# Mutational analysis of a minibinder against a DsrE family protein

The target is a DsrE family protein from Halobacteria.

Target sequence: MAKHAFLLLSSPETPGKFANPLTYARQLDEAGHQVAVYFDGAATYWFDGIEDHPEPAVRAYEDAKELGLIAGVCDHCATFKGVADAVEAEGFEIQGTEHAPDVAGLVDDGYELHIV

Starting binder sequence: QRTVAERIGYAAVRLARQALDAGSPDAADIIEQLIALVEELRNGTDDPETRRILTRLIENQRRLLERARRQ

Modelled complex:
């Protein structure tokens, strides 16, 4: 079908910028599309106190995680912001040298990019 | 706080999705092995919440397996 990548860049101060695209990713996956979600930039602050975010956003995140839709978290951004331990506690690997997703690779693989 | 079993289960679902997305000819076999892993993790834990999470992860992996069998 189609390939969709969601690159979350917004601060958790705007929780709709998490709840909505995570819900869209789940809906696209249910329709049989190939979907990946990336946490980058200010969005890596999501991992600092996940349970403290509004419940609809937390629920959307947990659903997406259980579906394996969260493909990566920016290692460099998480480390720089001091949230690397929280990211690792969620089960995501931190190497300290990786940046945002390989955007050129995503485009070459036919992904449509959704930057939020 | 995530338990070790839950963290391994989330990784197994992610690996199952990666196998499907790569279009590997052995994707279904890989996903079956990952399901078996998560089933063993569930069998080895008594915590009801962890067991519920692992059950949902297995259900999600089974949907990925169905998709892999169609490609």
């Amino acid at each position: 079908m189609a390939k969709h990548a969601f690159l979350l860049l917004s601060s958790p101060e705007t929780p709709g910028k998490f709840a909505n695209p995570l819900t869209y990713a789940r809906q696209l996956d249910e329709a049989g599309h190939q979907v990946a979600v990336y946490f980058d930039g200010a969005a890596t602050y999501w991992f600092d106190g996940i349970e403290d975010h509004p419940e609809p956003a937390v629920r959307a995140y947990e659903d997406a995680k259980e579906l394996g839709l969260i493909a990566g978290v920016c290692d460099h951004c998480a480390t720089f912001k001091g949230v690397a331990d929280a990211v690792e506690a969620e089960g995501f690997e931190i190497q300290g040298t990786e940046h945002a997703p390989d955007v050129a690779g995503l485009v070459d693989d036919g992904y449509e990019l959704h930057i939020v | 706080q995530r338990t070790v079993a839950e963290r391994i289960g989330y990784a197994a679902v992610r690996l199952a999705r990666q196998a499907l997305d790569a279009g590997s000819p052995d994707a279904a076999d890989i996903i079956e092995q990952l399901i078996a892993l998560v089933e063993e993790l569930r069998n080895g834990t008594d915590d009801p919440e962890t067991r519920r999470i692992l059950t949902r992860l297995i259900e999600n992996q089974r949907r990925l397996l169905e998709r892999a069998r169609r490609q």

All structures and binding outcomes here are computed predictions, not measurements.

## 1. p.Arg14Asn + p.Arg63Leu

In the starting binder, the first template, Arg14 on helix 1 grazes target Gly68 and Ile70, while Arg63 on helix 3 has no stable contact. The predicted outcome of replacing both is a large loss of affinity. The design cannot be placed reliably on the target, so contacts offer no explanation, and the template stays.

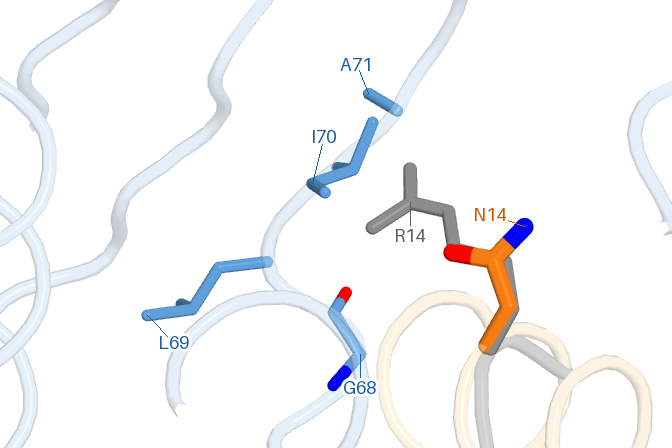
Binder p.Arg14Asn overlaid on the template pose near target Gly68 to Ala71, with the old side chain gray, the new one orange and target residues blue. Throughout, dashed lines are the polar contacts of just the one model drawn; the description keeps to bonds found in a majority of the models.

## 2. p.Arg14Tyr + p.Arg67Phe

Aromatic rings replace the binder's peripheral Arg14 and its Arg67, which forms a salt bridge from helix 3 to target Asp29 and a hydrogen bond to the His33 backbone. Against the template, predicted binding is judged far worse. Tyr14 rests on target Ala71, but Phe67 finds no lasting partner. Losing the Arg67 contacts is a plausible cause, even though binder Arg63 takes over the pairing with Asp29.

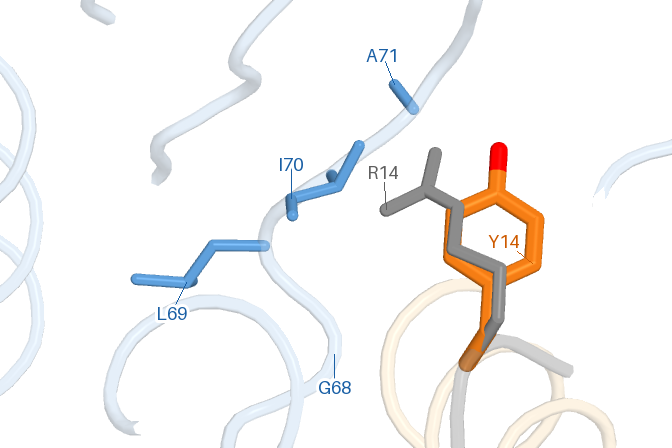
Binder p.Arg14Tyr beside target Gly68 to Ala71.

## 3. p.Asp21Asn

Binder Asp21, on helix 1, lies against target Gln34. Exchanging it for its neutral amide does not appreciably move predicted binding, and the template is retained. Asn21 keeps the packing and adds a backbone hydrogen bond with Gln34, while binder Val13 loses its contact with target Leu67 and binder Arg17 its hydrogen bond to target Gly68. These changes may offset one another.

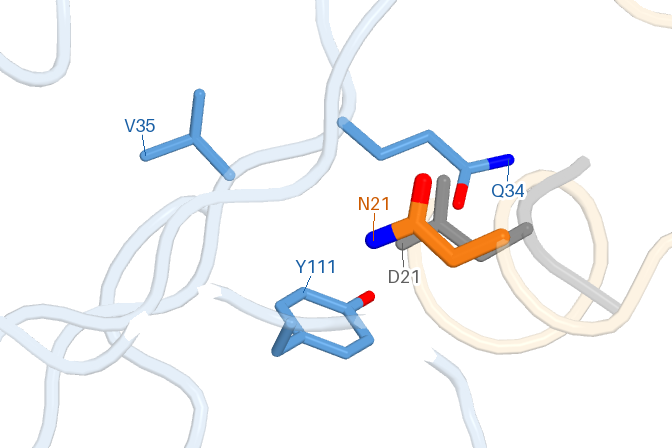
Binder p.Asp21Asn beside target Gln34, Val35 and Tyr111.

## 4. p.Val13Phe

Binder Val13, on helix 1, makes a hydrophobic contact with target Leu67. For phenylalanine here, the prediction is a large drop in affinity. No dependable bound arrangement emerges; the ring may be too bulky for a position so close to the target.

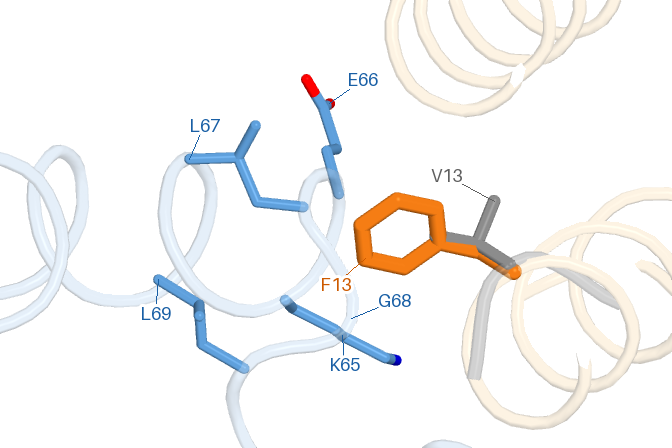
Binder p.Val13Phe overlaid on the template pose near target Lys65 to Leu69.

## 5. p.Arg67Met

This mutation alters only binder Arg67, the partner of target Asp29 and His33. Modelled binding is much weaker than the template's. Met67 makes no persistent contact, and binder Val13 and Arg17 lose contacts along target Leu67 to Leu69. Methionine is long but uncharged, and a substitute salt bridge from binder Arg63 to Asp29 apparently cannot compensate.

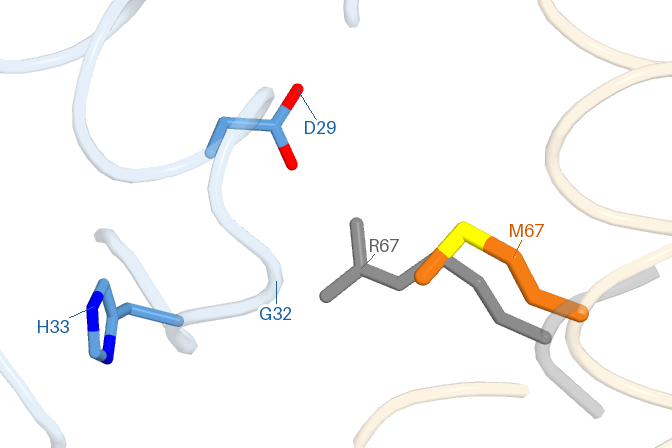
Binder p.Arg67Met beside target Asp29, Gly32 and His33.

## 6. p.Tyr10Ile

Binder Tyr10, on helix 1, lies across target Lys65 and Glu66. Changing it to isoleucine severely impairs predicted binding. The resulting pose is uncertain, but a short, branched side chain probably cannot cover the aliphatic stems of these charged residues as a flat ring does.

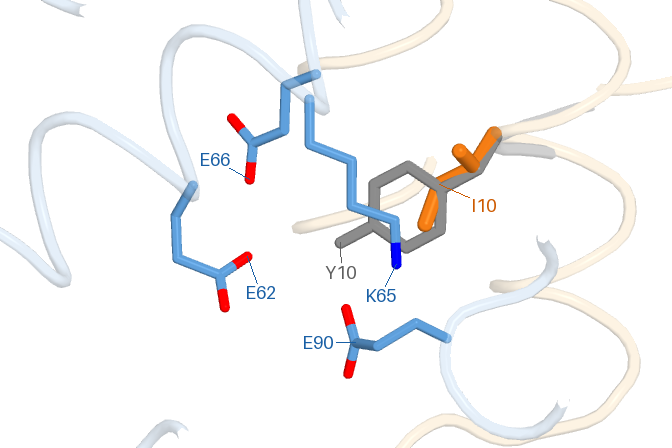
Binder p.Tyr10Ile overlaid on the template pose near target Glu62, Lys65, Glu66 and Glu90.

## 7. p.Tyr10Arg + p.Arg14Val

This design replaces both the binder's ring over target Lys65 and Glu66 and its arginine near Gly68 and Ile70. The expected result is a large loss of affinity. With no reliable pose, the two effects cannot be separated, although design 6 suggests that removing the ring could suffice.

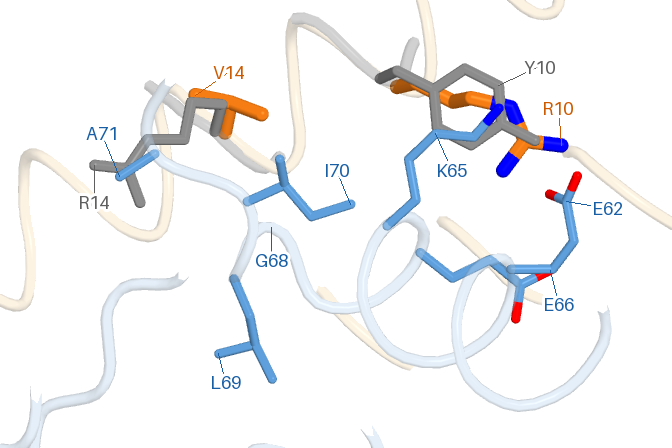
Binder p.Tyr10Arg + p.Arg14Val near target Glu62, Lys65, Glu66 and Gly68 to Ala71.

## 8. p.Ala11Arg + p.Arg14Ala

On binder helix 1, Ala11 has no stable target contact and Arg14 only brushes target Gly68 and Ile70. With both mutated, predicted binding is judged better, and this design becomes the template. Arg11 packs against target Gly91 and hydrogen-bonds to its backbone, Ala14 lightly touches Gly68, and binder Val13 shifts from target Leu67 to Glu66. The gain may reflect the new reach to Gly91, reduced bulk at position 14, or both.

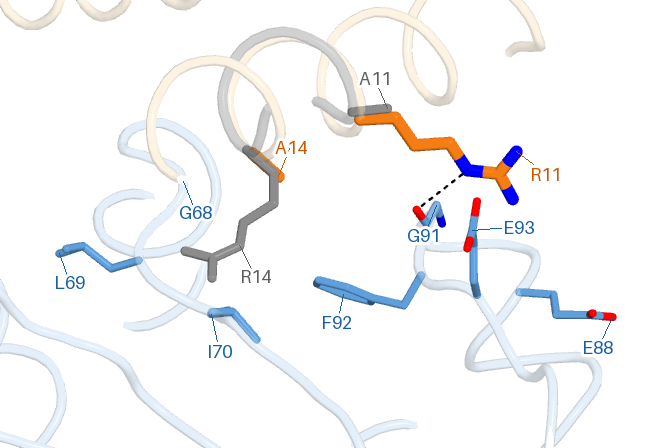
Binder p.Ala11Arg + p.Arg14Ala near target Gly68 to Ile70 and Gly91 to Glu93.

## 9. p.Tyr10Phe

This mutation removes the hydroxyl from the binder ring that covers target Lys65 and Glu66. It improves predicted binding and is carried forward in the template. Phe10 touches the same two residues, so the contacts do not explain the gain. Together with designs 6 and 7, the result suggests that the ring is the useful part, while the hydroxyl may be costly to desolvate.

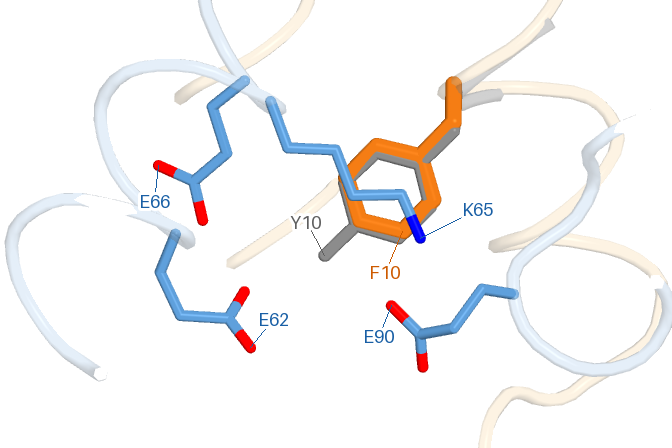
Binder p.Tyr10Phe beside target Glu62, Lys65, Glu66 and Glu90.

## 10. p.Arg67His

In the updated template, binder Arg67 still pairs with target Asp29. For histidine, the computed outcome is a steep fall in affinity. His67 holds no steady contact, probably because it is shorter than arginine and mostly uncharged at neutral pH.

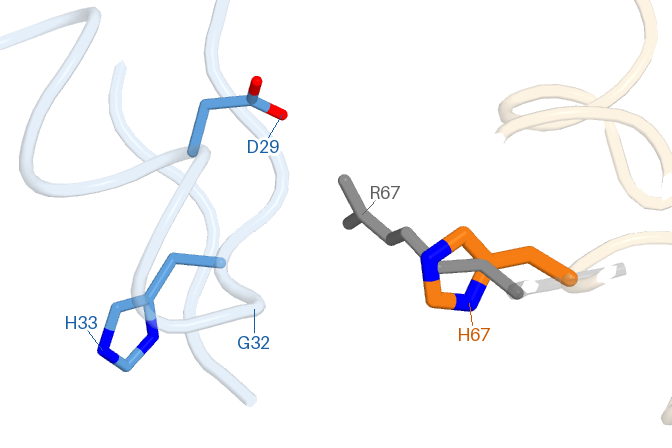
Binder p.Arg67His beside target Asp29, Gly32 and His33.

## 11. p.Val13Gln + p.Ala14Val

Binder Val13 sits against target Glu66 and Gly68, and Ala14 just reaches Gly68. With both enlarged, modelled binding is far poorer than the template's. Gln13 adds packing and a backbone hydrogen bond with target Leu67, and Val14 skims Gly68 and Ile70. These extra contacts do not account for the loss; burial of a polar amide or crowding by valine might.

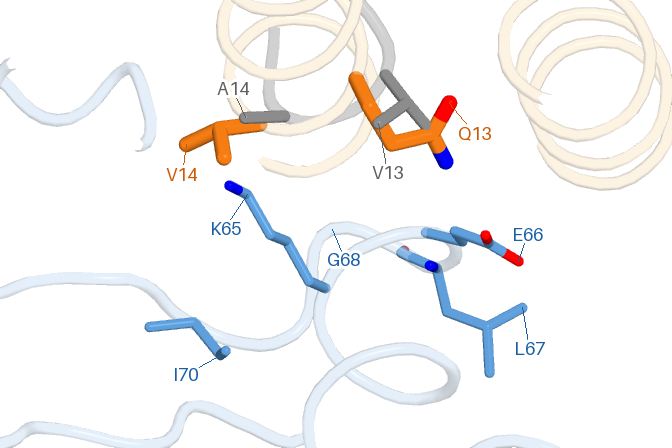
Binder p.Val13Gln + p.Ala14Val near target Lys65 to Gly68 and Ile70.

## 12. p.Val13Ile + p.Asn43Ala

Binder Val13 contacts target Glu66 and Gly68, whereas Asn43 on helix 2 has no regular target partner. Mutating the pair leaves predicted binding about level, and neither change is kept. Ile13 trades Glu66 for Leu67 while retaining Gly68, and Ala43 remains unengaged. Position 13 seems to tolerate a slightly larger aliphatic group.

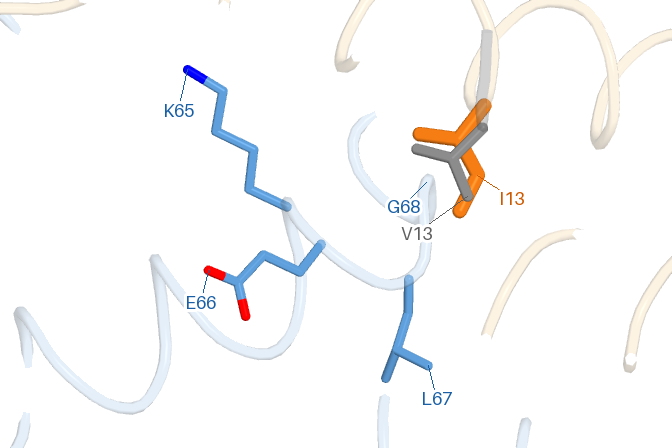
Binder p.Val13Ile beside target Lys65 to Gly68.

## 13. p.Val13Ile + p.Asp21Asn

These mutations affect binder Val13, against target Glu66 and Gly68, and binder Asp21, against Gln34. The predicted outcome is essentially unchanged affinity, so the template stands. Ile13 and Asn21 repeat their contacts from designs 12 and 3. Binder Arg11 gains a salt bridge to target Glu93 while Arg17 loses its hydrogen bond to target Gly68, possibly an even exchange.

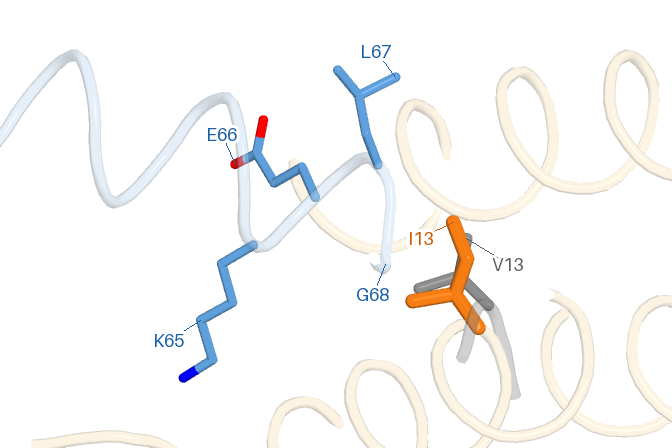
Binder p.Val13Ile with target Lys65, Glu66, Leu67 and Gly68.

## 14. p.Arg11Ala + p.Ile53Thr

In the current template, binder Arg11 only grazes target Glu93, and Ile53 on helix 3 is marginally in touch with target Glu66. The double mutant's predicted binding is judged worse. Ala11 has no stable contact, and Thr53 stays marginal. Binder Arg7 stops packing against target Ala89 and Gly91, and binder Arg2 moves its packing from Glu90 to Lys65. A looser hold around Gly91 may be responsible, although neither mutation is tested alone.

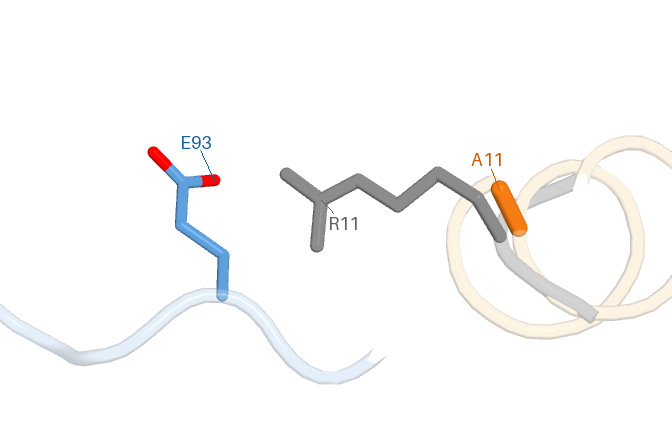
Binder p.Arg11Ala beside target Glu93.

## 15. p.Arg2Pro

Arg2, in the binder's N-terminal loop, forms salt bridges with target Glu62 and Glu90 despite the like charge of nearby Lys65. Substituting proline impairs predicted binding. Pro2 still rests on Glu90 but forms neither bridge, and binder Phe10 and Arg56 lose packing against target Glu66. These losses probably outweigh the contacts gained, including a bridge from binder Arg11 to target Glu93.

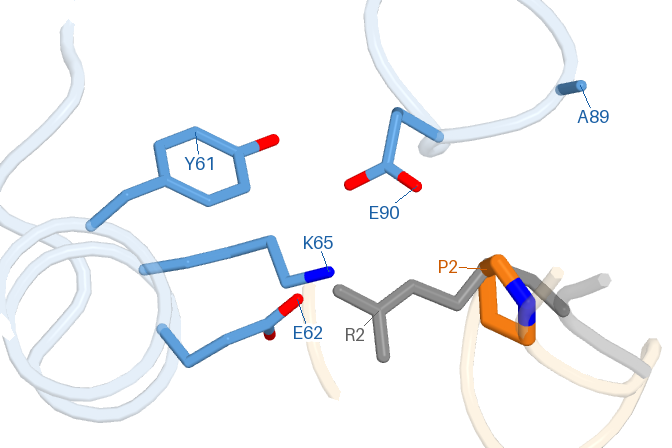
Binder p.Arg2Pro near target Glu62, Lys65 and Glu90.

## 16. p.Asp21Glu + p.Arg67Lys

Both mutations conserve charge, at binder positions touching target Gln34 and Asp29 respectively. The computed result is a large loss of affinity. Glu21 maintains the Gln34 contact, but Lys67 scarcely reaches Asp29 and the salt bridge disappears. In line with the other substitutions at position 67, arginine's length and forked guanidinium group appear to matter, though Glu21 may also contribute.

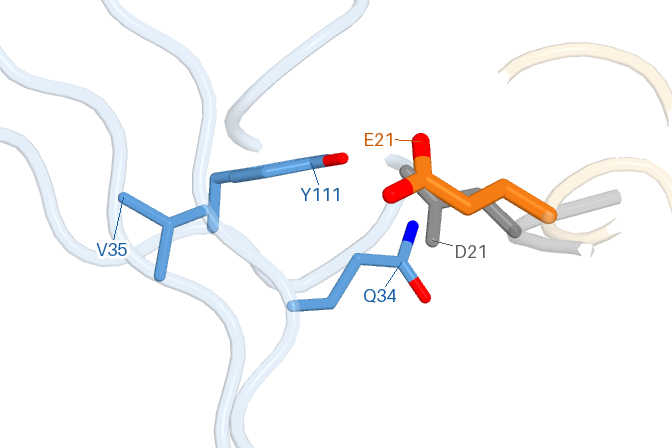
Binder p.Asp21Glu beside target Gln34, Val35 and Tyr111.

## 17. p.Gln1Ser

The binder's first residue, Gln1, has no consistent target contact. With serine in its place, predicted binding is judged about equivalent, and the template is kept. Ser1 makes only a glancing contact with target Glu51, presumably too slight to matter.

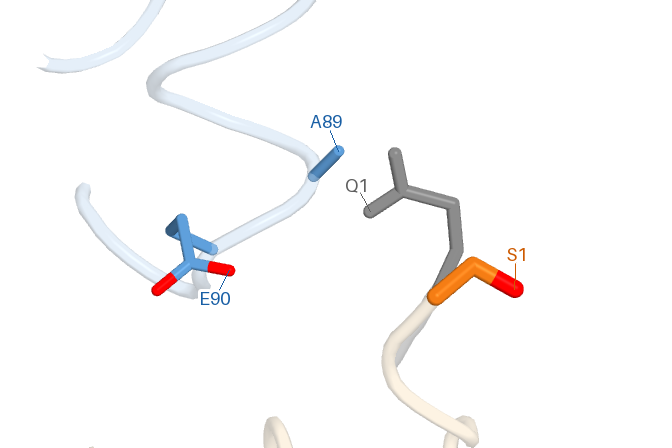
Binder p.Gln1Ser with target Ala89 and Glu90.

## What the predictions favor

The best binder is design 9, which carries p.Tyr10Phe + p.Ala11Arg + p.Arg14Ala. Its interface is confidently modelled, and it is predicted to bind better than the starting design.

Final binder sequence: QRTVAERIGFRAVALARQALDAGSPDAADIIEQLIALVEELRNGTDDPETRRILTRLIENQRRLLERARRQ

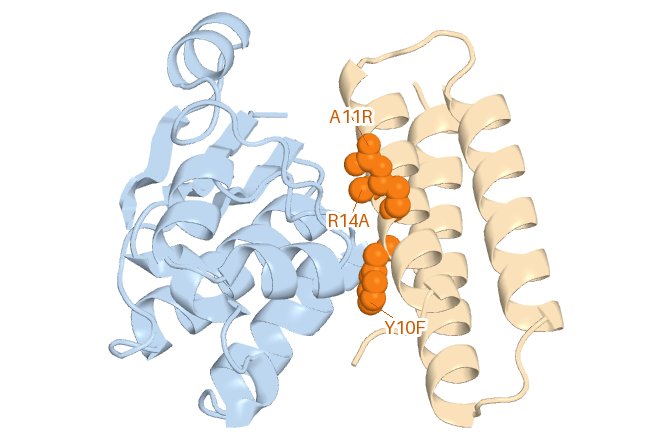
The final complex, with the target pale blue, the binder pale orange and side chains that differ from the start as orange spheres.

The predictions favor a binder that covers target Lys65 to Leu69 with helices 1 and 3. Binder position 10 suits an aromatic ring, preferably phenylalanine, and position 13 a compact aliphatic residue, valine or isoleucine. Arg11 and Ala14 are favored as a pair.

Around this center, binder arginines meet target carboxylates: Arg67 pairs with Asp29, and Arg2 with Glu62 and Glu90. Binder Arg17 also bridges to Asp29 and hydrogen-bonds to the target backbone at Leu67 and Gly68. Binder Arg56, Leu57 and Asn60 engage target Glu66, and Arg7 lies against target Ala89 and Gly91. These last five binder residues are never mutated, so their importance is inferred from contacts alone.

Modest changes at binder positions 1 and 43, and asparagine at 21, appear neutral. The predictions argue against removing the ring at position 10, placing a bulky or possibly a polar residue at 13, giving up the Arg2 salt bridges, or replacing Arg67, probably even with lysine.